The target is an IclR-ED domain-containing protein from Comamonadaceae.

Target sequence: MISGGVWEQTGETVALLVHHGRERVCVAEMPSPQPLSFKRGVGHSESVIQGASGRAILAFVKDAASYLDGKVPPNQQPAYLEGLARIREAGYAISRDELIKGAVAMAVPFRAAGGKVMGSLVVYGPSARLDDARVQQIVALLLDASRELSAKAGATTD

Starting binder sequence: MKKENLSEEEKERRELLNLILYAIQIIFKLNEDEILKLFRKAMKVLGFEDEEEQRELFEEGLKFFRENYKNR

Backbone model:
Amino acid sequence: MISGGVWEQTGETVALLVHHGRERVCVAEMPSPQPLSFKRGVGHSESVIQGASGRAILAFVKDAASYLDGKVPPNQQPAYLEGLARIREAGYAISRDELIKGAVAMAVPFRAAGGKVMGSLVVYGPSARLDDARVQQIVALLLDASRELSAKAGATTD
Amino acid sequence: MKKENLSEEEKERRELLNLILYAIQIIFKLNEDEILKLFRKAMKVLGFEDEEEQRELFEEGLKFFRENYKNR
């Protein structure tokens, strides 16, 4: 349940990413107020195949397999796609130590009317503050935010 | 034709910007001035640097939010 903002309730870095081509670009970010904090920066861009915030987008694009071309070895692509299927079922992605060693990232997609994924919302911070119970709490907040964004998009997602 | 696609591209741009504005509002729960600062930075990253267009999109998004969030 979100009674305040995701940033205020988590105390971790929160970012909004937009899908652009085969990448996602950070369009908004609020760093954790904690002394030890991570940040990537507004304007930073990376491939959607890396990180929780990328996979939260990639799980919901049409023809996700085409994004793996030249980026994921062919013999690893089936396992990668199976991971995306799990993200589709769960509605969120988690990554650990992937883009920042010692970090946990939790991400959800956001969609336009008609269901097209437009980007993702991510919370990330040091694993030392983000044990499994805390991760579950933050994922719940993100899922609530994702549902609220879908409702604002105005329509059925179908 | 390319000219006809410009109208469709503008529709997609406006939908994305409205979603970004709404996402900023519900995720960060900031006052209007701070929301505007974040939205302007987002638009600049995405290549929308025309200040009049930024203001128009911001006002449109705030009006849409108030009309759909507040029961009227």

All structures here are computer models of the target with its binder, and the binding outcomes drawn from them are predictions, not measurements.

## Variant 1

K3F/E15R/F28Y/Y69F increases predicted affinity and becomes the working design. At the end of the binder's first helix, Y28 keeps the phenylalanine's contacts with target W7, V14 and M30 and adds a hydrogen bond to the backbone of target V14. Binder F69 settles against target K152, whereas the tyrosine only grazed target E148.

Binder position 3 has no stable contact either way, R15 gives up the glutamate's hold on target A112 and A113, and binder L30 slips off target M30. The added hydrogen bond is a plausible source of the gain, but no mutation is tested alone.

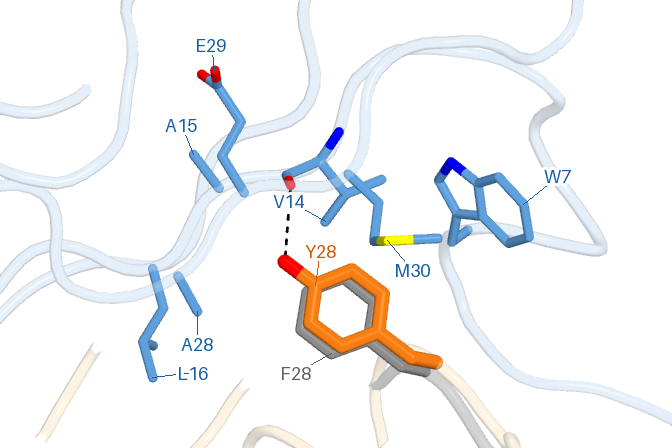
F28Y near target W7, V14 and M30, with the old side chain in gray, the new one in orange and target residues in blue. Here and below, any dashes link polar atoms that lie close in one sampled model; only those that persist from model to model count as bonds in the text.

## Variant 2

K41M is predicted to be tolerated, with no clear change. In the binder's second helix, the lysine only brushes target V27 and V42, while methionine rests against V42. An uncharged chain suits a valine neighbor, but the contact apparently adds little, and the working design keeps K41.

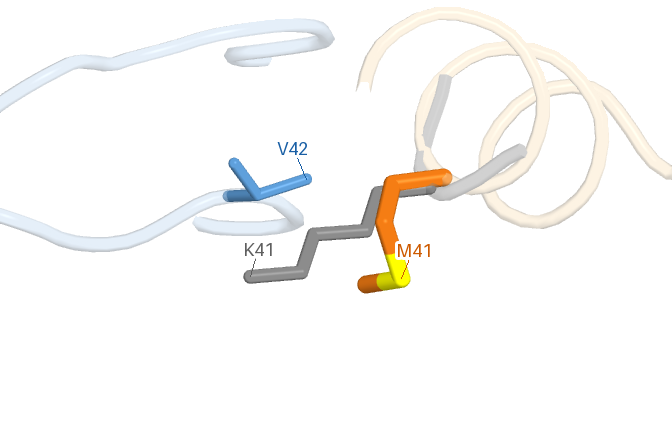
K41M beside target V42.

## Variant 3

Predicted affinity falls sharply with I26D/L38I/V45P/F69I, which is discarded. The variant cannot be placed reliably on the target, so only the old contacts offer clues. Binder I26 lay against target E148 and L149, where aspartate would bring a negative charge next to another. Proline may also distort the second helix where binder V45 met target V27 and G43.

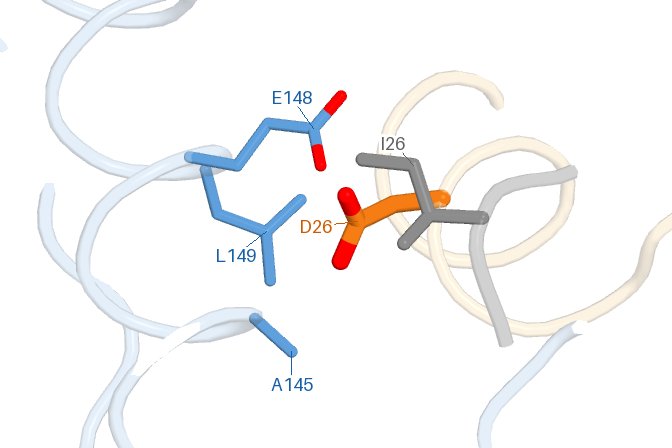
I26D near target A145, E148 and L149, with the variant laid onto the earlier design's pose.

## Variant 4

L30M/A42M/F64Q/F69S is predicted to be very damaging and is dropped. Its binding geometry is uncertain. Binder A42 sat against target V27, where there may be little room for methionine. Binder F64 and F69 covered target T156 and K152, and their polar replacements offer less nonpolar surface. These effects cannot be separated here.

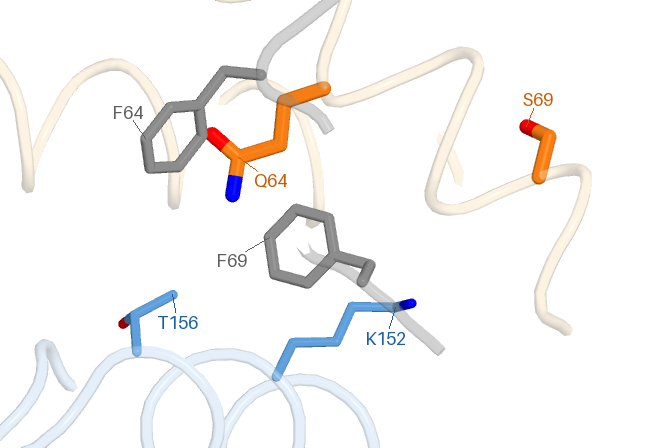
F64Q and F69S with target K152 and T156.

## Variant 5

With I20W/I26A/I27W/F69E, predicted affinity drops steeply, and the working design stands. No dependable complex emerges. Binder I20 lay on target L16, V18 and V27, while binder I27 fitted against target V14 and L121, its backbone hydrogen-bonded to target V6 and W7. These hydrophobic sites may be too tight for tryptophan, though the other mutations could also contribute.

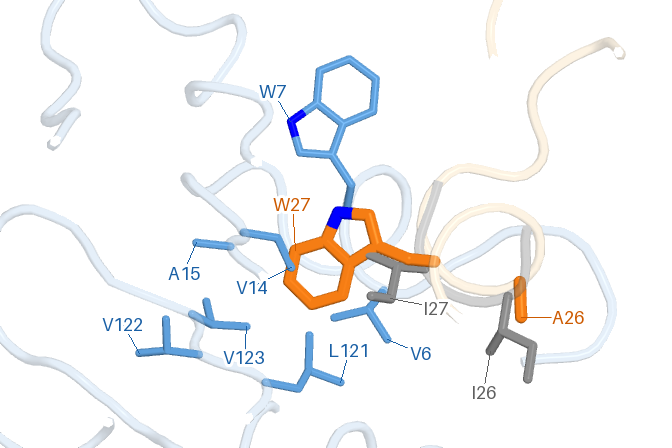
I27W and I26A near target V6, W7, V14 and L121, with the variant superimposed on the earlier design's pose.

## Variant 6

I20M/I26R/K29N/N71D causes a large decrease in predicted affinity and is rejected. Binder M20 retains target V27 but loses L16 and V18. Binder R26 forms a salt bridge with target E148 and reaches I2, giving up L149. Binder N29 only skims the target loop at G4 and G5, and position 71 remains unengaged.

Binder Y28 also gains hydrogen bonds to the target backbone. One reading is that the new polar interactions cannot repay the lost hydrophobic packing.

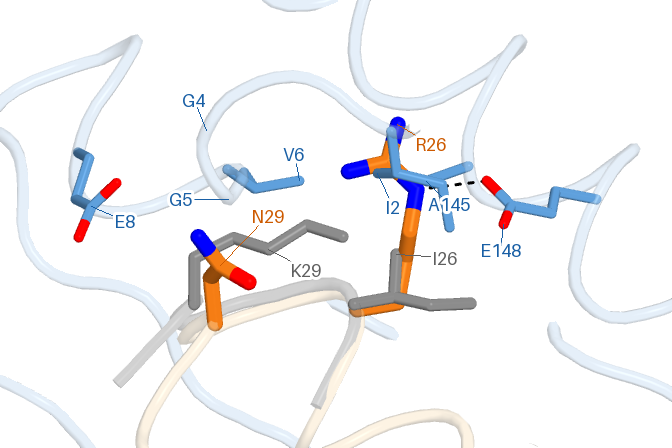
I26R and K29N with target I2, G4, G5 and E148.

## Variant 7

L19E leaves predicted affinity about the same and is not kept. In the first helix, the leucine touched target A112 and A153. Glutamate instead lies along target F110 and M118 and forms a salt bridge with K152, which probably helps accommodate its charge. Gains and losses may cancel, since binder A23 reaches target F110 while binder Y22 loses its hydrogen bond to target E148.

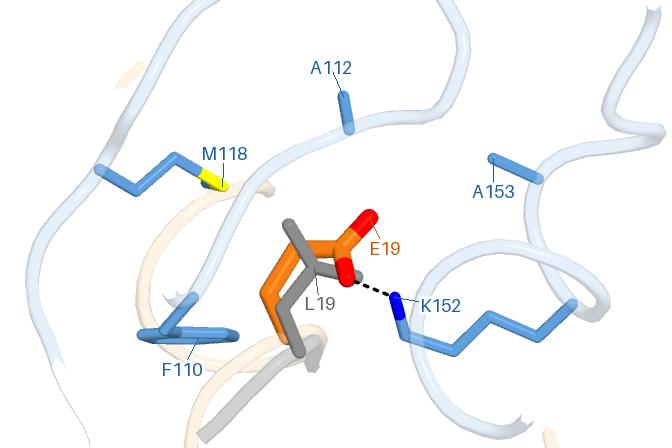
L19E among target F110, M118 and K152.

## Variant 8

Y22R/I27R/L38Q/V45I is predicted to be severely damaging and is set aside. Modeling finds no convincing arrangement for the complex. Arginine at binder position 27 would bring a charge into the hydrophobic site at target V14 and L121. The variant also removes binder Y22's ring from target E148, L149 and K152, and puts a polar glutamine where binder L38 met target M30. Any of these could contribute.

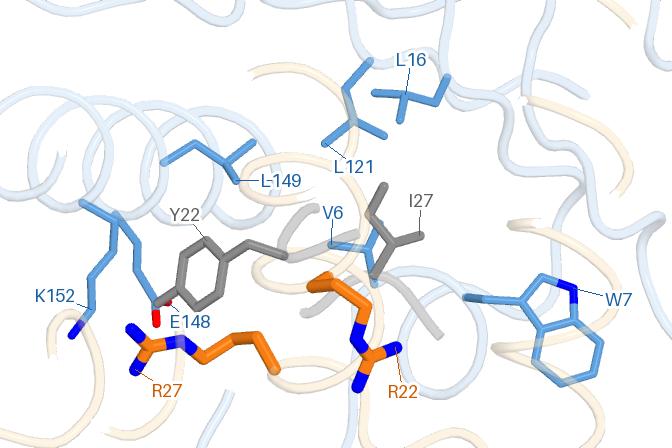
I27R and Y22R near target L121, E148, L149 and K152, with the variant overlaid on the earlier design's pose.

## Variant 9

Predicted affinity decreases with K41F, so the lysine stays. Phenylalanine reaches target V42, as methionine did, but binder V45 now loses target G43, binder L46 loses target V27, and binder L19 loses target A112. The rigid ring may shift the second helix in a way that flexible lysine and methionine do not.

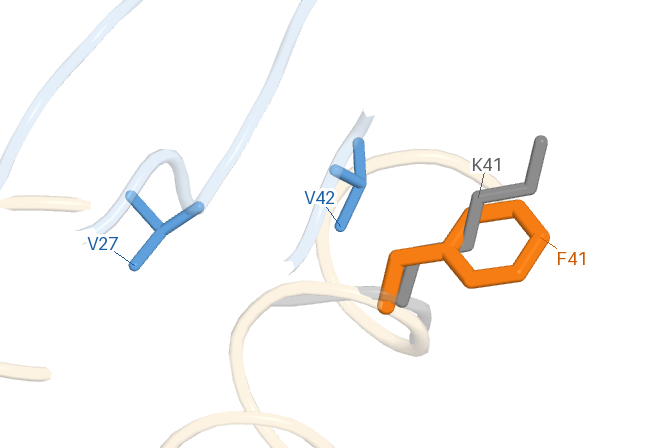
K41F next to target V27 and V42.

## Variant 10

I24M is predicted to be tolerated, without a gain that would carry it forward. Both side chains reach from the first helix to target A28, suggesting that either medium-sized hydrophobic residue can serve. Nearby contacts reshuffle, with binder I27 gaining target V6 and binder Y22 exchanging target E148 for T156.

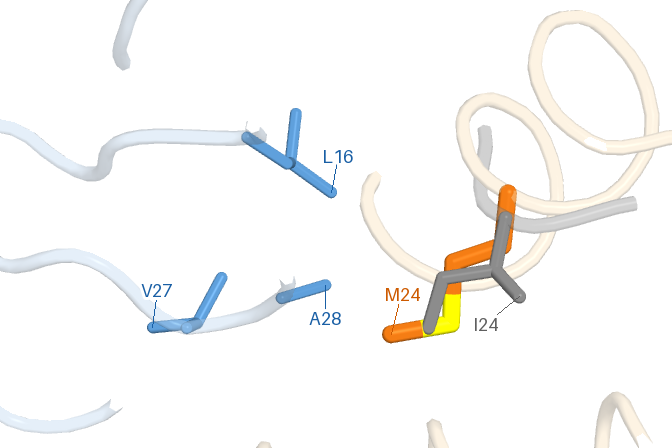
I24M with target L16, V27 and A28.

## Variant 11

I26V/I27K/Y28T/L30P greatly lowers predicted affinity and is abandoned. The binder's position can no longer be modeled with confidence. Lysine would put a charge in the nonpolar site held by binder I27, and threonine cannot match the reach of binder Y28 across target W7, V14 and M30. Disturbing these neighbors together probably undermines the end of the first helix as an anchor.

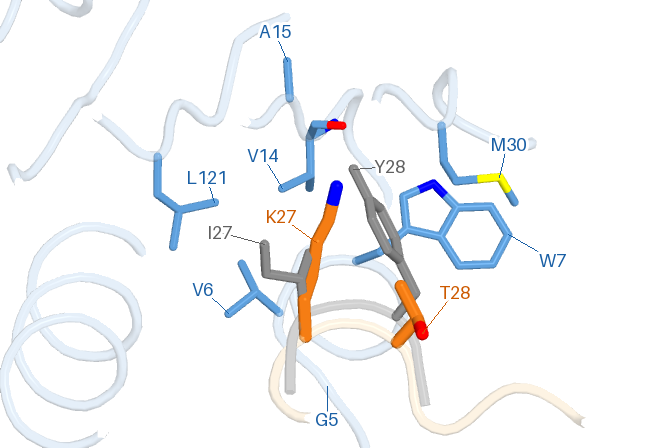
I27K and Y28T near target W7, V14, M30 and L121, with the variant placed on the earlier design's pose.

## Variant 12

Predicted affinity is essentially unchanged by I26L, and the working design retains isoleucine. Leucine preserves the contacts with target E148 and L149 and adds A145, although binder L19 and I20 lose target A112 and L16, respectively. Similar size and hydrophobicity seem sufficient here, whatever the branching.

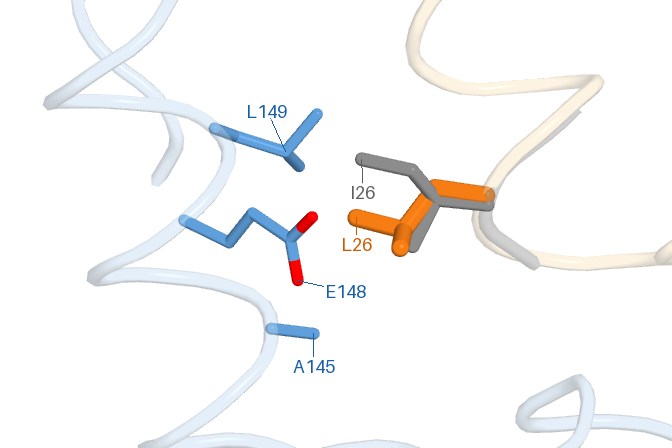
I26L against target A145, E148 and L149.

## Variant 13

L19F/K29R/V45A/F64S is predicted to be damaging and is not adopted. Binder F19 trades target A112 for F110 and M118, and binder R29 forms a salt bridge with target E148. However, binder A45 loses the valine's hold on target V27 and only grazes G43, while binder S64 leaves target T156. The two smaller side chains may cost more than the new contacts return.

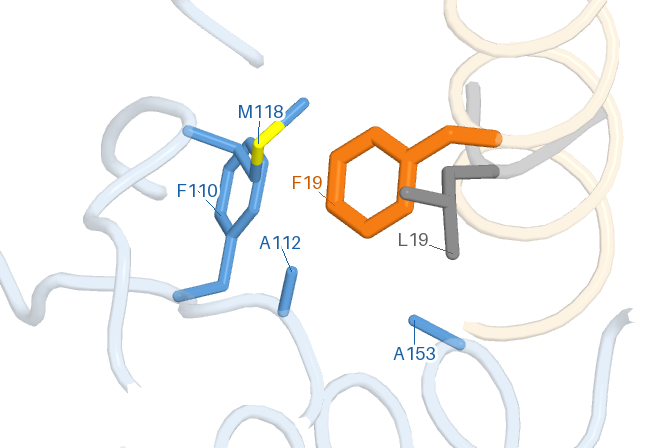
L19F among target F110, A112, M118 and A153.

## Variant 14

K29I has a neutral predicted effect, so the working design is unchanged. In the loop after the binder's first helix, isoleucine keeps the contacts with target G4 and G5 and adds E8, including a backbone hydrogen bond. Meanwhile, binder Y22 loses target E148 and L149. The lysine's positive charge appears dispensable.

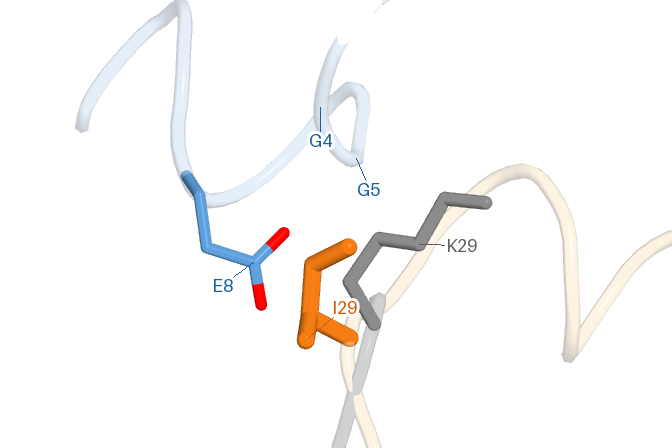
K29I beside target G4, G5 and E8.

## Variant 15

F69A is predicted to be tolerated, but brings no improvement and is not retained. Alanine loses the ring's contact with target K152, while binder L19 gains target L149 and binder I27 gains target V6. The ring therefore seems optional, and its loss alone is unlikely to explain the earlier large drops in variants that changed this position.

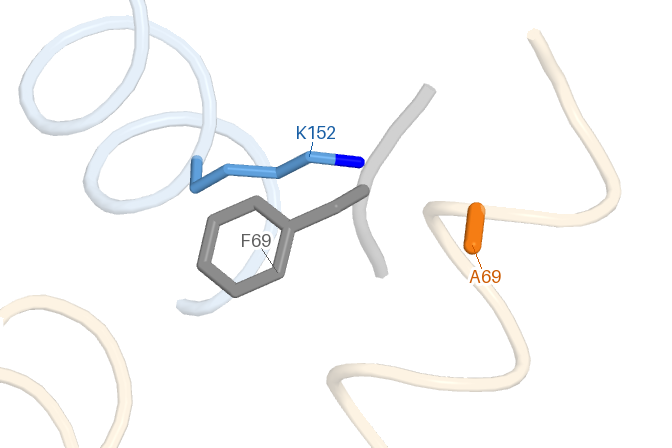
F69A near target K152, with the old binder laid onto the new pose.

## Variant 16

A large loss of predicted affinity follows Y22H/V45N/F64W/K70P, which goes no further. Binder H22 keeps target K152 but loses E148 and L149. Binder N45 leaves target V27, binder W64 leaves target T156, and position 70 has no lasting contact before or after. Contacts thin in all three binder helices, which may matter more than any single loss.

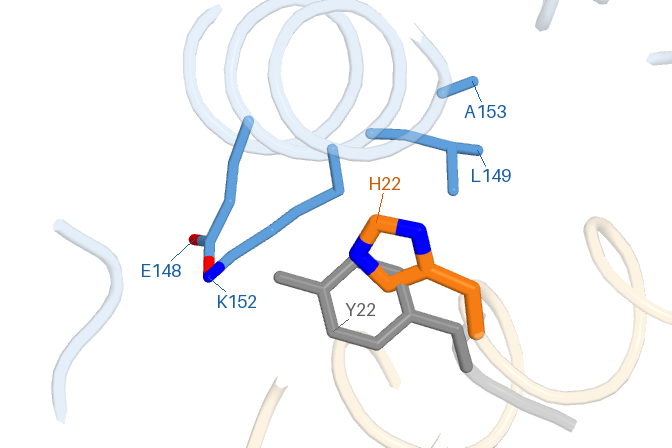
Y22H with target E148, L149 and K152.

## Variant 17

I27Y is predicted to be highly damaging, and isoleucine is retained. Tyrosine preserves the backbone hydrogen bonds to target V6 and W7 and the contact with L121, but loses V14. Binder Y22 also separates from target E148 and L149.

This single mutation shows how much the side chain at position 27 matters in the models. Together with the tryptophan, arginine and lysine variants, it suggests a site that needs a compact, nonpolar residue.

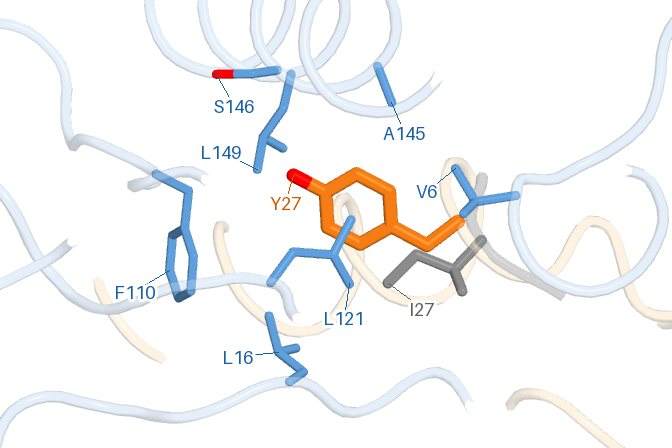
I27Y among target V6, L16, F110, L121 and L149.

## Variant 18

N18Y is predicted to be advantageous and joins the working design. Neither asparagine nor tyrosine makes a stable target contact from this position in the first helix. Its neighbors do change: binder I20 and A23 gain target F110, with I20 losing target L16, and binder L19 exchanges target A112 for K152. Tyrosine may stabilize or reseat the helix, but the contacts do not establish a cause.

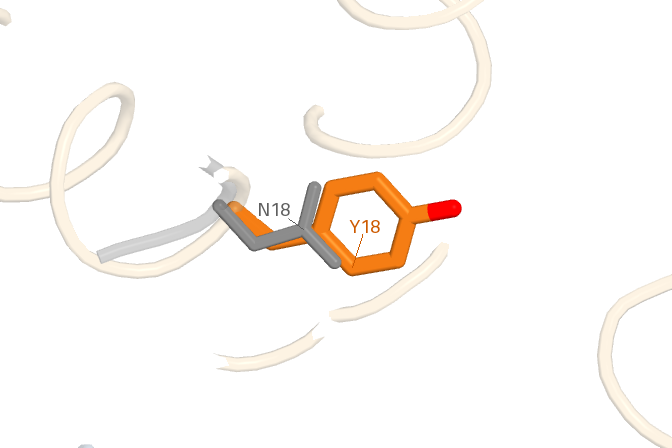
N18Y, with no target residue close enough to be drawn.

## Variant 19

Predicted affinity decreases with I24L/L38F/F65M/F69G, and the working design keeps its sequence. Binder F38 maintains the leucine's contact with target M30, but L24 only brushes target A28. Binder M65 loses the phenylalanine's contacts with target K152 and T156, and G69 scarcely reaches K152. The new contacts made by binder L19 and I20 after N18Y also disappear.

Since F69A was tolerated in the previous working design, looser packing at positions 24 and 65 is a plausible cause, though neither mutation is isolated.

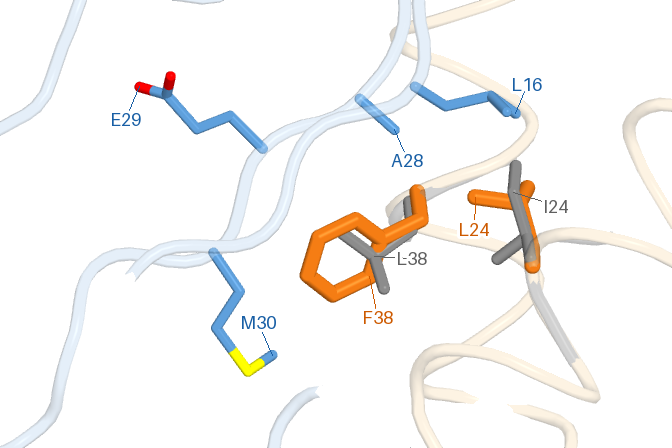
L38F and I24L near target L16, A28 and M30.

## What the predictions favor

The best design carries K3F/E15R/N18Y/F28Y/Y69F. Its predicted affinity is far higher than that of the starting binder, and its interface is modeled with confidence.

Final binder sequence: MKFENLSEEEKERRRLLYLILYAIQIIYKLNEDEILKLFRKAMKVLGFEDEEEQRELFEEGLKFFRENFKNR

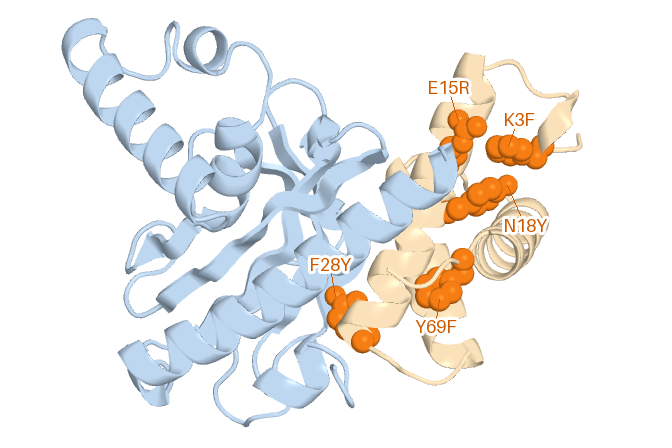
The final complex, with the target in pale blue, the binder in pale orange and the side chains that differ from the start as orange spheres.

The predictions favor a largely hydrophobic first helix, anchored by binder I27 against target V14, L16 and L121, with backbone hydrogen bonds to V6 and W7. Next to it, binder Y28 spans target W7, V14 and M30 and hydrogen-bonds to the V14 backbone, although its benefit is never isolated. Binder I20 and A23 meet target F110, and Y22 lies along target E148, L149 and K152. Y22's hydrogen bond comes and goes among tolerated variants, so it seems inessential. Tyrosine is favored over asparagine at binder position 18 despite making no direct contact.

Binder position 26 accepts isoleucine or leucine, and position 24 isoleucine or methionine. There is more freedom at 19, which accepts glutamate, at 29, which accepts isoleucine, and at 69, which accepts alanine. In the second helix, nonpolar L38, A42, V45 and L46 cover target M30 and the region around V27, while F64 and F65 in the third helix rest on the target helix bearing K152 and T156. The case for keeping these residues is less direct, coming from contacts and combined mutations.

The clearest choices to avoid are tyrosine at binder position 27 and phenylalanine at 41. Combined variants also argue against other bulky or charged residues at 27, charge at 26, and giving up hydrophobic packing to gain a salt bridge.